How do you cover a largely hydrophobic helical surface while also accommodating the charged and polar side chains around it? That is the problem this site on a PGG domain-containing protein from Pentapetalae poses for a 94-residue helical minibinder. All structures and effects below are computed predictions, and none has been checked at the bench.

Target sequence (possibly one domain of the protein): MHWASKRDFGSIFETTDNIPFVDTPLHIAAAAGSTDFALEMMNLKPSFGRKLNADGLSPLHLALRNRHFETVRQLISFDKELIRVKGRQSYTAFHYAALRNEFDCLAEFLCACPAAIEDRTIRGETALQIAVKRSNSETSEVLLGWMRRTHRRKILNWTDNEGNTVLHIAVFTLQPQACYLSILLFSY

Starting binder: NELIDNVRELEKYVDKLVKEKEFAKAVQALLIIIKFFEIFVEDVEDELKKAGGDDKDLKKELKDLKEAKEEMEKKLKKVIKKFKKQMAKEDKDN

Modelled complex:
Amino acid sequence: MHWASKRDFGSIFETTDNIPFVDTPLHIAAAAGSTDFALEMMNLKPSFGRKLNADGLSPLHLALRNRHFETVRQLISFDKELIRVKGRQSYTAFHYAALRNEFDCLAEFLCACPAAIEDRTIRGETALQIAVKRSNSETSEVLLGWMRRTHRRKILNWTDNEGNTVLHIAVFTLQPQACYLSILLFSY
Amino acid sequence: NELIDNVRELEKYVDKLVKEKEFAKAVQALLIIIKFFEIFVEDVEDELKKAGGDDKDLKKELKDLKEAKEEMEKKLKKVIKKFKKQMAKEDKDN
Repeated sequence: MHWASKRDFGSIFETTDNIPFVDTPLHIAAAAGSTDFALEMMNLKPSFGRKLNADGLSPLHLALRNRHFETVRQLISFDKELIRVKGRQSYTAFHYAALRNEFDCLAEFLCACPAAIEDRTIRGETALQIAVKRSNSETSEVLLGWMRRTHRRKILNWTDNEGNTVLHIAVFTLQPQACYLSILLFSY
Repeated sequence: NELIDNVRELEKYVDKLVKEKEFAKAVQALLIIIKFFEIFVEDVEDELKKAGGDDKDLKKELKDLKEAKEEMEKKLKKVIKKFKKQMAKEDKDN
């Protein structure tokens, strides 16, 4: 241990542990749905909740991806701000819940951290824009209903990086539905 | 109002759909537009109520939104009429 070891201070400061592309014990627990272990890790090392693994995912992202909803619930009960952690492409767990039509989980996220509805991906997308683009009716209704009840109509006019509001997206992604057409014809 | 301006952009798309006889899509587009106007009208009405009913800017916004909504409702009725005529013609050709 000499000059080379002393020059490895940069390795100590940057490479030893917080490598943002490596699973932490909390990532492993969350991915496995091991709720008790995940909570133990949150108590010991809360900072692990904000670290991203090699796929650009936080522990909360992994728990949600693997549909470990009790682990998700307990993690956000411990720290609601985990809902706002941005992973790859600036996707939060909130965006992923909208993308995957996890509408019960999305409603729980709204109750815990309403501000998450305003988070935008690197493409400037809100969760509502993602849900509408995917034709995820249940999550779209959860988000739209929340915005109506909380008087947040201004978010509906926010544009993505292509200049499209959720209204533009809804209109441009139309697919006719036979039952919907029947209702329209008999109503008018 | 931002919603009204966005709808003006979308009207060209709706007119294209009608010209191409994509009446089902045109009707769905107009229903979505009308639903968004309903959301904004309700929200502005609640905001005006909280302001004691005397906010001149909110009154103007509400009037403009309601007029724009009525315009889209009239357009919807015209498109539905065309759609019903197309459906009736197709039934006779059977």

Each variant is built on, and compared with, the best design so far, which I call the reference. Residues numbered up to 94 are the binder's here, and those above 130 are the target's.

## Variant 1: F40M/E42D

On binder helix 2, F40 lies against target R153, L156 and N157, while E42 forms a salt bridge with R148. The F40M/E42D variant is predicted to bind far less strongly than the reference.

M40 retains only R153, and binder D43 and D46 lose packing against H151. D42 keeps the salt bridge, so losing the broad aromatic face at 40 is the likelier cause, although the edits are not separated.

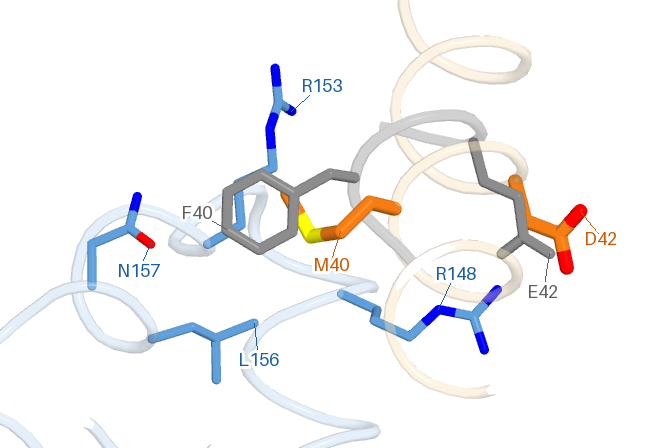
F40M/E42D with target R148, R153, L156 and N157, showing old side chains in gray, new ones in orange and target residues in blue. Throughout, dashed lines are the polar contacts of just the one model drawn; the text goes by what most predictions agree on, which may be fewer bonds.

## Variant 2: Y13Q/K25L

Y13 on helix 1 covers target V171 and F172, and K25 on helix 2 touches P176. Y13Q/K25L seems to leave predicted affinity about intact, so the reference stays.

Q13 gives up V171, while L25 reaches L174 and Q175 as well as P176. A loss of nonpolar contact at one position may offset a gain at the other.

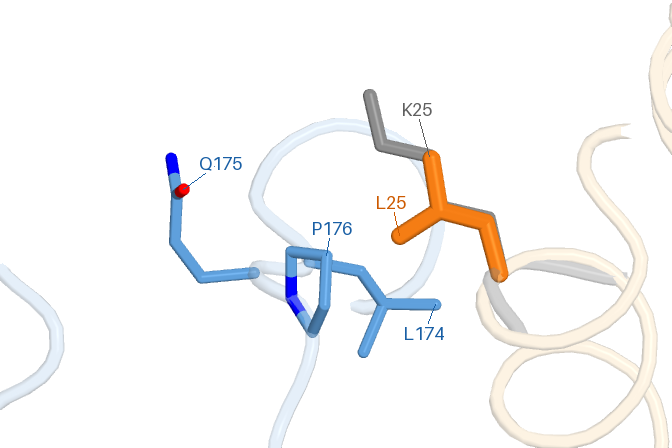
K25L beside target L174, Q175 and P176.

## Variant 3: L31K/I34Y

Both positions are on helix 2, where L31 contacts target L184 and I34 has no consistent target partner. In the L31K/I34Y variant, the binder's modelled hold on the target is stronger, and both edits carry forward.

K31 rests against F186, plausibly through its aliphatic stem, while Y34 still makes no steady contact. Binder V27 and F83 pick up I183, and F83 and K84 lose packing with L185. The benefit may come from this end of the interface settling differently, but neither edit can be credited alone.

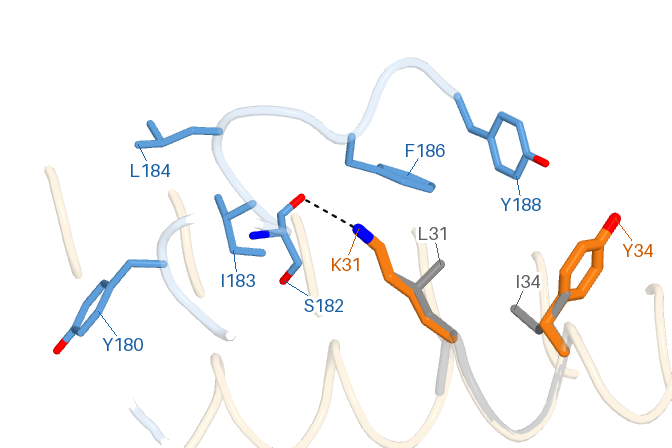
L31K/I34Y with target Y180, S182, I183, L184, F186 and Y188.

## Variant 4: L3F/K25M

L3 on helix 1 only grazes target N157 and L167, and K25 touches P176. A quick pass on L3F/K25M says it helps predicted binding, making this the new reference.

F3 now sits against L167, and M25 spans L174, P176 and C179. Nearby, binder A24 gains Y180 and Q28 gains I183. Both edits put nonpolar surface against nonpolar target residues, which probably explains the improvement.

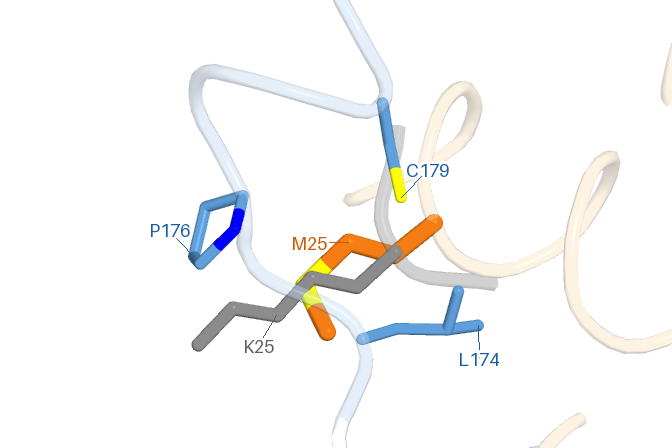
K25M with target L174, P176 and C179.

## Variant 5: K35G/F40S

K35 on helix 2 pairs with target E141, and F40 covers R153, L156 and N157. Assessed for binding, K35G/F40S is predicted to be much weaker than the reference.

Neither new residue keeps a steady contact, and binder D43 loses its hydrogen bond to H151. Glycine may also destabilize the helix. As in variant 1, replacing F40 accompanies a large loss, which suggests the ring matters, though a salt bridge disappears here too.

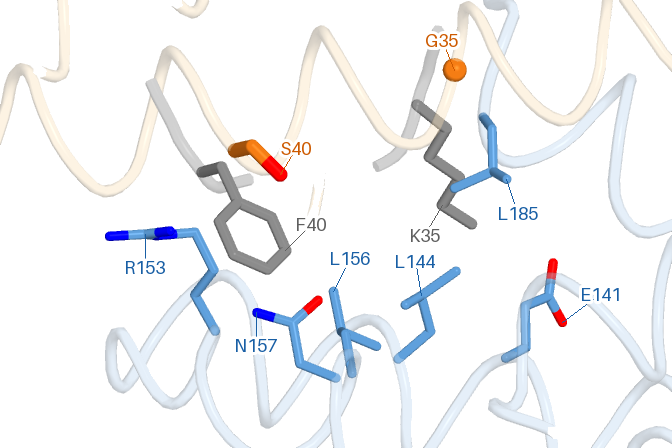
K35G/F40S with target E141, L144, R153, L156 and N157.

## Variant 6: E2P/K31F/D43S

E2 on helix 1 touches target N157, and K31 has no steady partner in this reference. D43 on helix 2 hydrogen-bonds to H151 and forms a salt bridge with R153. E2P/K31F/D43S seems to diminish computed affinity and is dropped.

P2 still touches N157, and F31 finds no lasting contact. S43 hydrogen-bonds to R153 but gives up both the charge pairing and H151. That is the most visible cost, although binder A24 and Q28 also lose contacts.

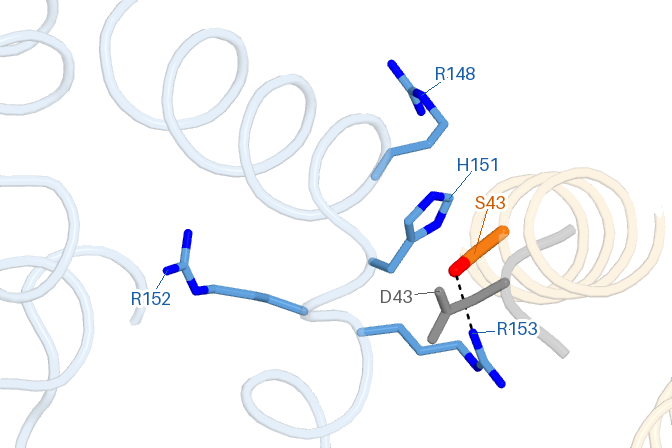
D43S with target R148, H151, R152 and R153.

## Variant 7: D46Q/F83I

D46 on helix 2 leans on target H151, and F83 on helix 3 meets Y180 and I183. With D46Q/F83I, the binder's predicted hold is essentially unchanged, and the edits are not kept.

Q46 maintains the H151 contact, while I83 only brushes I183. The ring at 83 appears more dispensable than its contacts suggest.

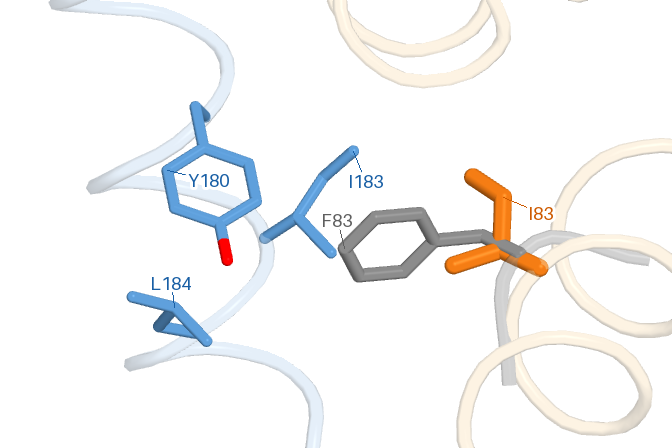
F83I with target Y180, I183 and L184.

## Variant 8: V27A/F36Y/E47L

Along helix 2, V27 touches target I183, F36 sits among L156, V166 and L167, and E47 forms a salt bridge with R153. The short verdict on V27A/F36Y/E47L is that it seems to help modelled binding, and all three edits enter the reference.

Y36 keeps the old ring's partners and adds L144. A27 still reaches I183, and L47 trades the salt bridge for contact with H151. Binder A24 gains I183, and K31 and I80 gain F186. Broader aromatic coverage and a closer fit around the small alanine could both contribute, while D43 and E61 remain to pair with R153.

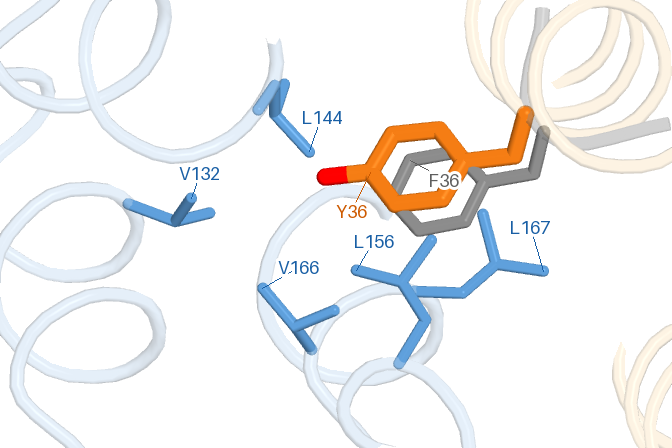
F36Y among target V132, L144, L156, V166 and L167.

## Variant 9: V7I/K35E/Y36E

V7 on helix 1 makes glancing contact with target L167, K35 pairs with E141, and Y36 lies among L144, L156, V166 and L167. The V7I/K35E/Y36E variant is expected to bind far less strongly than the reference.

No reliable bound arrangement emerges, so any explanation rests on the reference structure. E36 would bury a charge among hydrocarbon side chains, and E35 would face another acid. Either seems more disruptive than the conservative V7I.

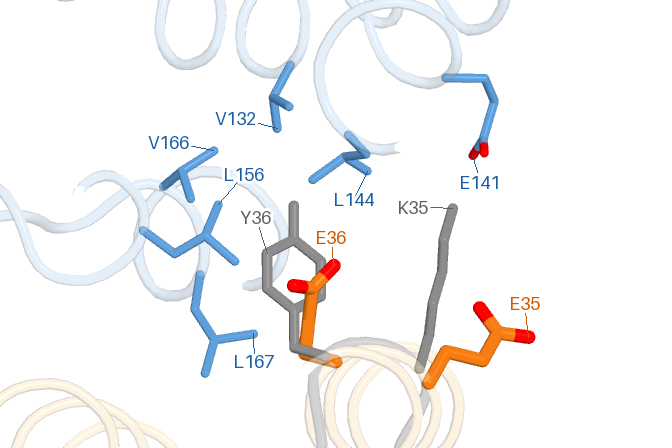
K35E/Y36E laid onto the reference pose, with target E141, L144, L156, V166 and L167.

## Variant 10: E9K/L10W/I33E

On helix 1, E9 hydrogen-bonds to target H168, and L10 nestles among L167, H168, V171 and F172. I33 on helix 2 also touches L167. E9K/L10W/I33E seems to cut predicted affinity sharply and is discarded.

The binder cannot be placed with confidence. Tryptophan may be too bulky for the leucine's space, and E33 would bring a charge against L167. The share due to K9 is unknown.

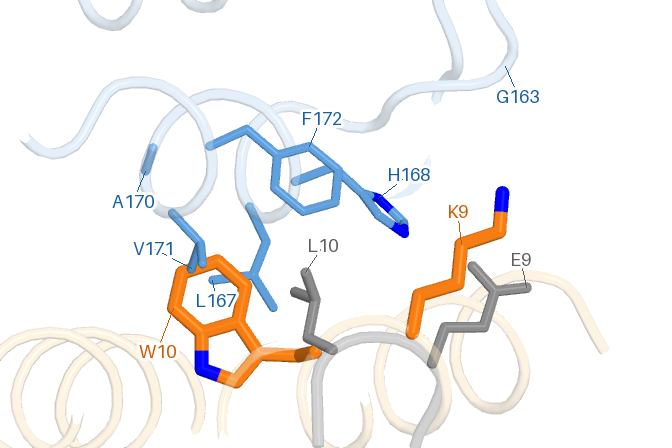
E9K/L10W superimposed on the reference pose, with target L167, H168, V171 and F172.

## Variant 11: E9S/D46Q

E9 and D46 hydrogen-bond to target H168 and H151, respectively. In the E9S/D46Q variant, the computed hold on the target is about the same, and the reference stands.

S9 preserves the bond to H168, and Q46 still touches H151 without its hydrogen bond. Binder N6 gains a bond to N157, while the E42 salt bridge and contacts with L144 drop out. Neither edited position seems to need its negative charge, which for 46 agrees with variant 7.

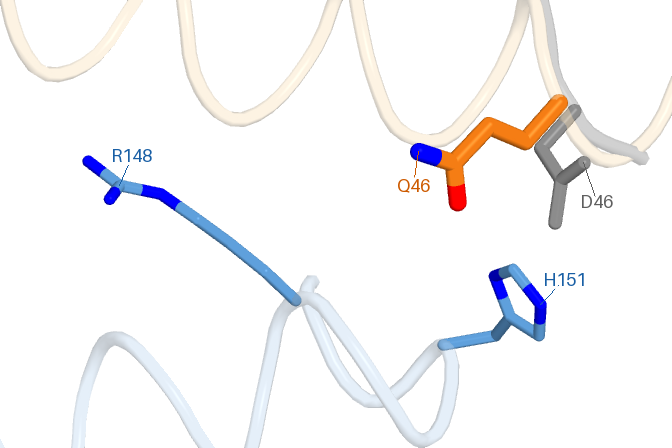
D46Q with target R148 and H151.

## Variant 12: M25K/L47E

These edits restore two starting residues, replacing M25, which spans target L174, P176 and C179, and L47, which touches H151. A quick pass on M25K/L47E says it hurts predicted binding, so the reference keeps both.

K25 reaches only P176, and binder A24 and Q28 lose contacts nearby. E47 recovers its salt bridge with R153, apparently without making up the difference. Together with variant 4, this points toward methionine at 25, though neither variant isolates it.

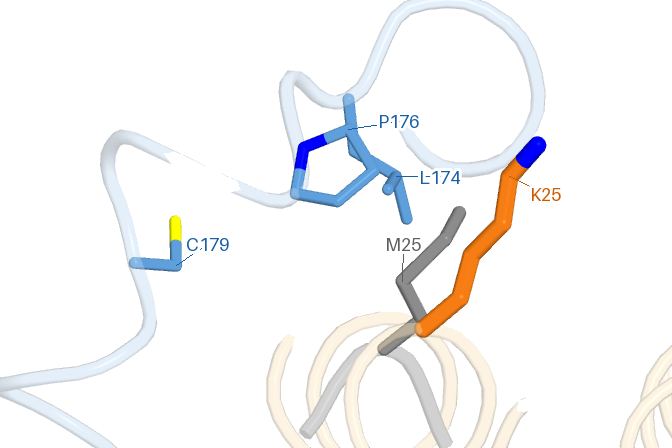
M25K with target L174, P176 and C179.

## Variant 13: A24L/M25L/A27V

Early in helix 2, A24 faces target C179, Y180 and I183, M25 covers L174, P176 and C179, and A27 meets I183. In the model, A24L/M25L/A27V binds less strongly than the reference.

L24 and V27 add bulk without new partners, and L25 keeps only P176. Since leucine at 25 reaches further in variant 2, the trouble may be that the enlarged neighbors hold it away from the target.

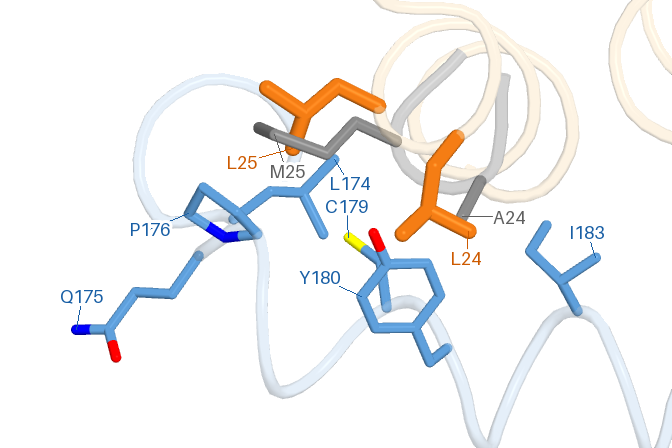
A24L/M25L with target L174, P176, C179, Y180 and I183.

## Variant 14: L10N/Y13I

L10 and Y13 jointly cover target V171 and F172, with L10 also touching L167 and H168. L10N/Y13I seems to reduce predicted affinity greatly.

There is no dependable pose to inspect. Position 13 tolerates glutamine in variant 2, albeit alongside another edit, so suspicion falls mainly on putting polar asparagine into the hydrophobic contact at 10.

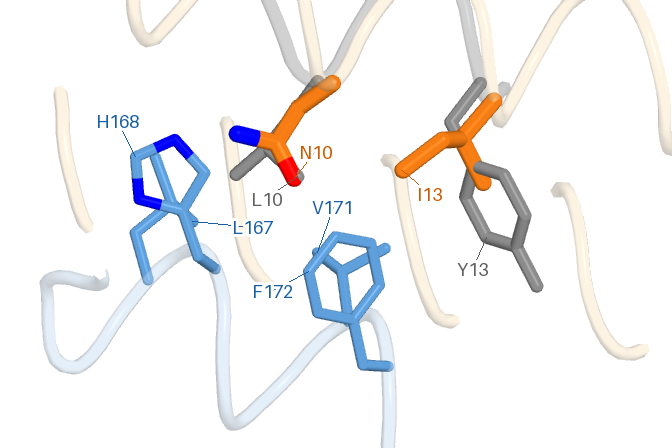
L10N/Y13I with target L167, H168, V171 and F172.

## Variant 15: D46Y/E61F

D46 hydrogen-bonds to target H151, and E61 on helix 3 forms a salt bridge with R153. With D46Y/E61F, the binder's predicted hold is far weaker.

The complex is too uncertain to read contacts from. Position 46 accepts glutamine, so losing that charge is an unlikely explanation. The bulk of tyrosine, the loss of an acid beside R153, or both could be responsible.

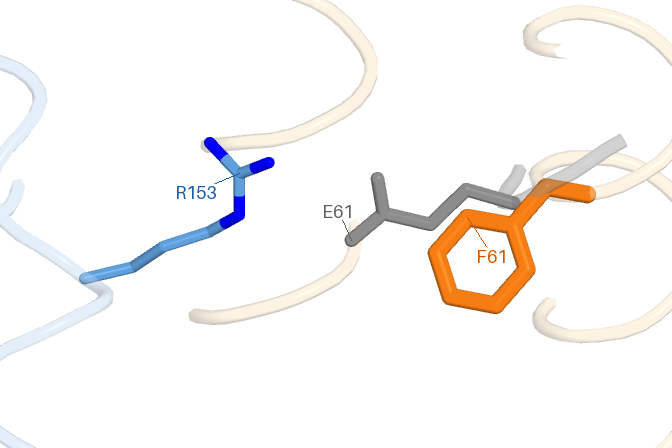
E61F placed on the reference pose, beside target R153.

## What the target wants

The best design is variant 8, which carries L3F/K25M/V27A/L31K/I34Y/F36Y/E47L. It has a confidently modelled interface and is predicted to bind far better than the start.

Final binder: NEFIDNVRELEKYVDKLVKEKEFAMAAQALKIIYKYFEIFVEDVEDLLKKAGGDDKDLKKELKDLKEAKEEMEKKLKKVIKKFKKQMAKEDKDN

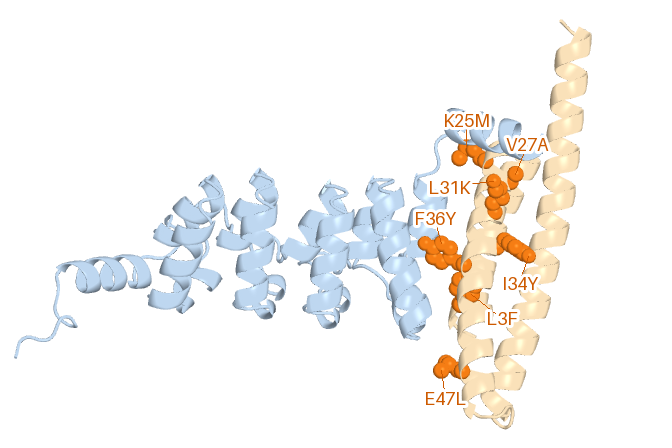
The final complex, with the target in pale blue, the binder in pale orange and side chains that differ from the start as orange spheres.

The predictions favor a hydrophobic face built from binder helices 1 and 2. That means leucine at 10 against target L167, V171 and F172, supported by nonpolar residues at 3 and 33, with aromatic rings at 36 and 40 around L156. They also favor methionine at 25 across L174, P176 and C179, with small residues at 24 and 27 facing I183.

Around that face, the favored designs keep complementary charges, with D43 and E61 at target R153 and K35 at E141. Positions 9 and 46 appear to accept neutral polar residues, and 83 a smaller hydrophobic one.

The predictions argue against acids at 33, 35 or 36, a polar or oversized residue at 10, loss of the ring at 40, added bulk at 24 and 27, and aromatics at 46 and 61 together. Every variant combines edits, so these preferences for individual positions remain inferences.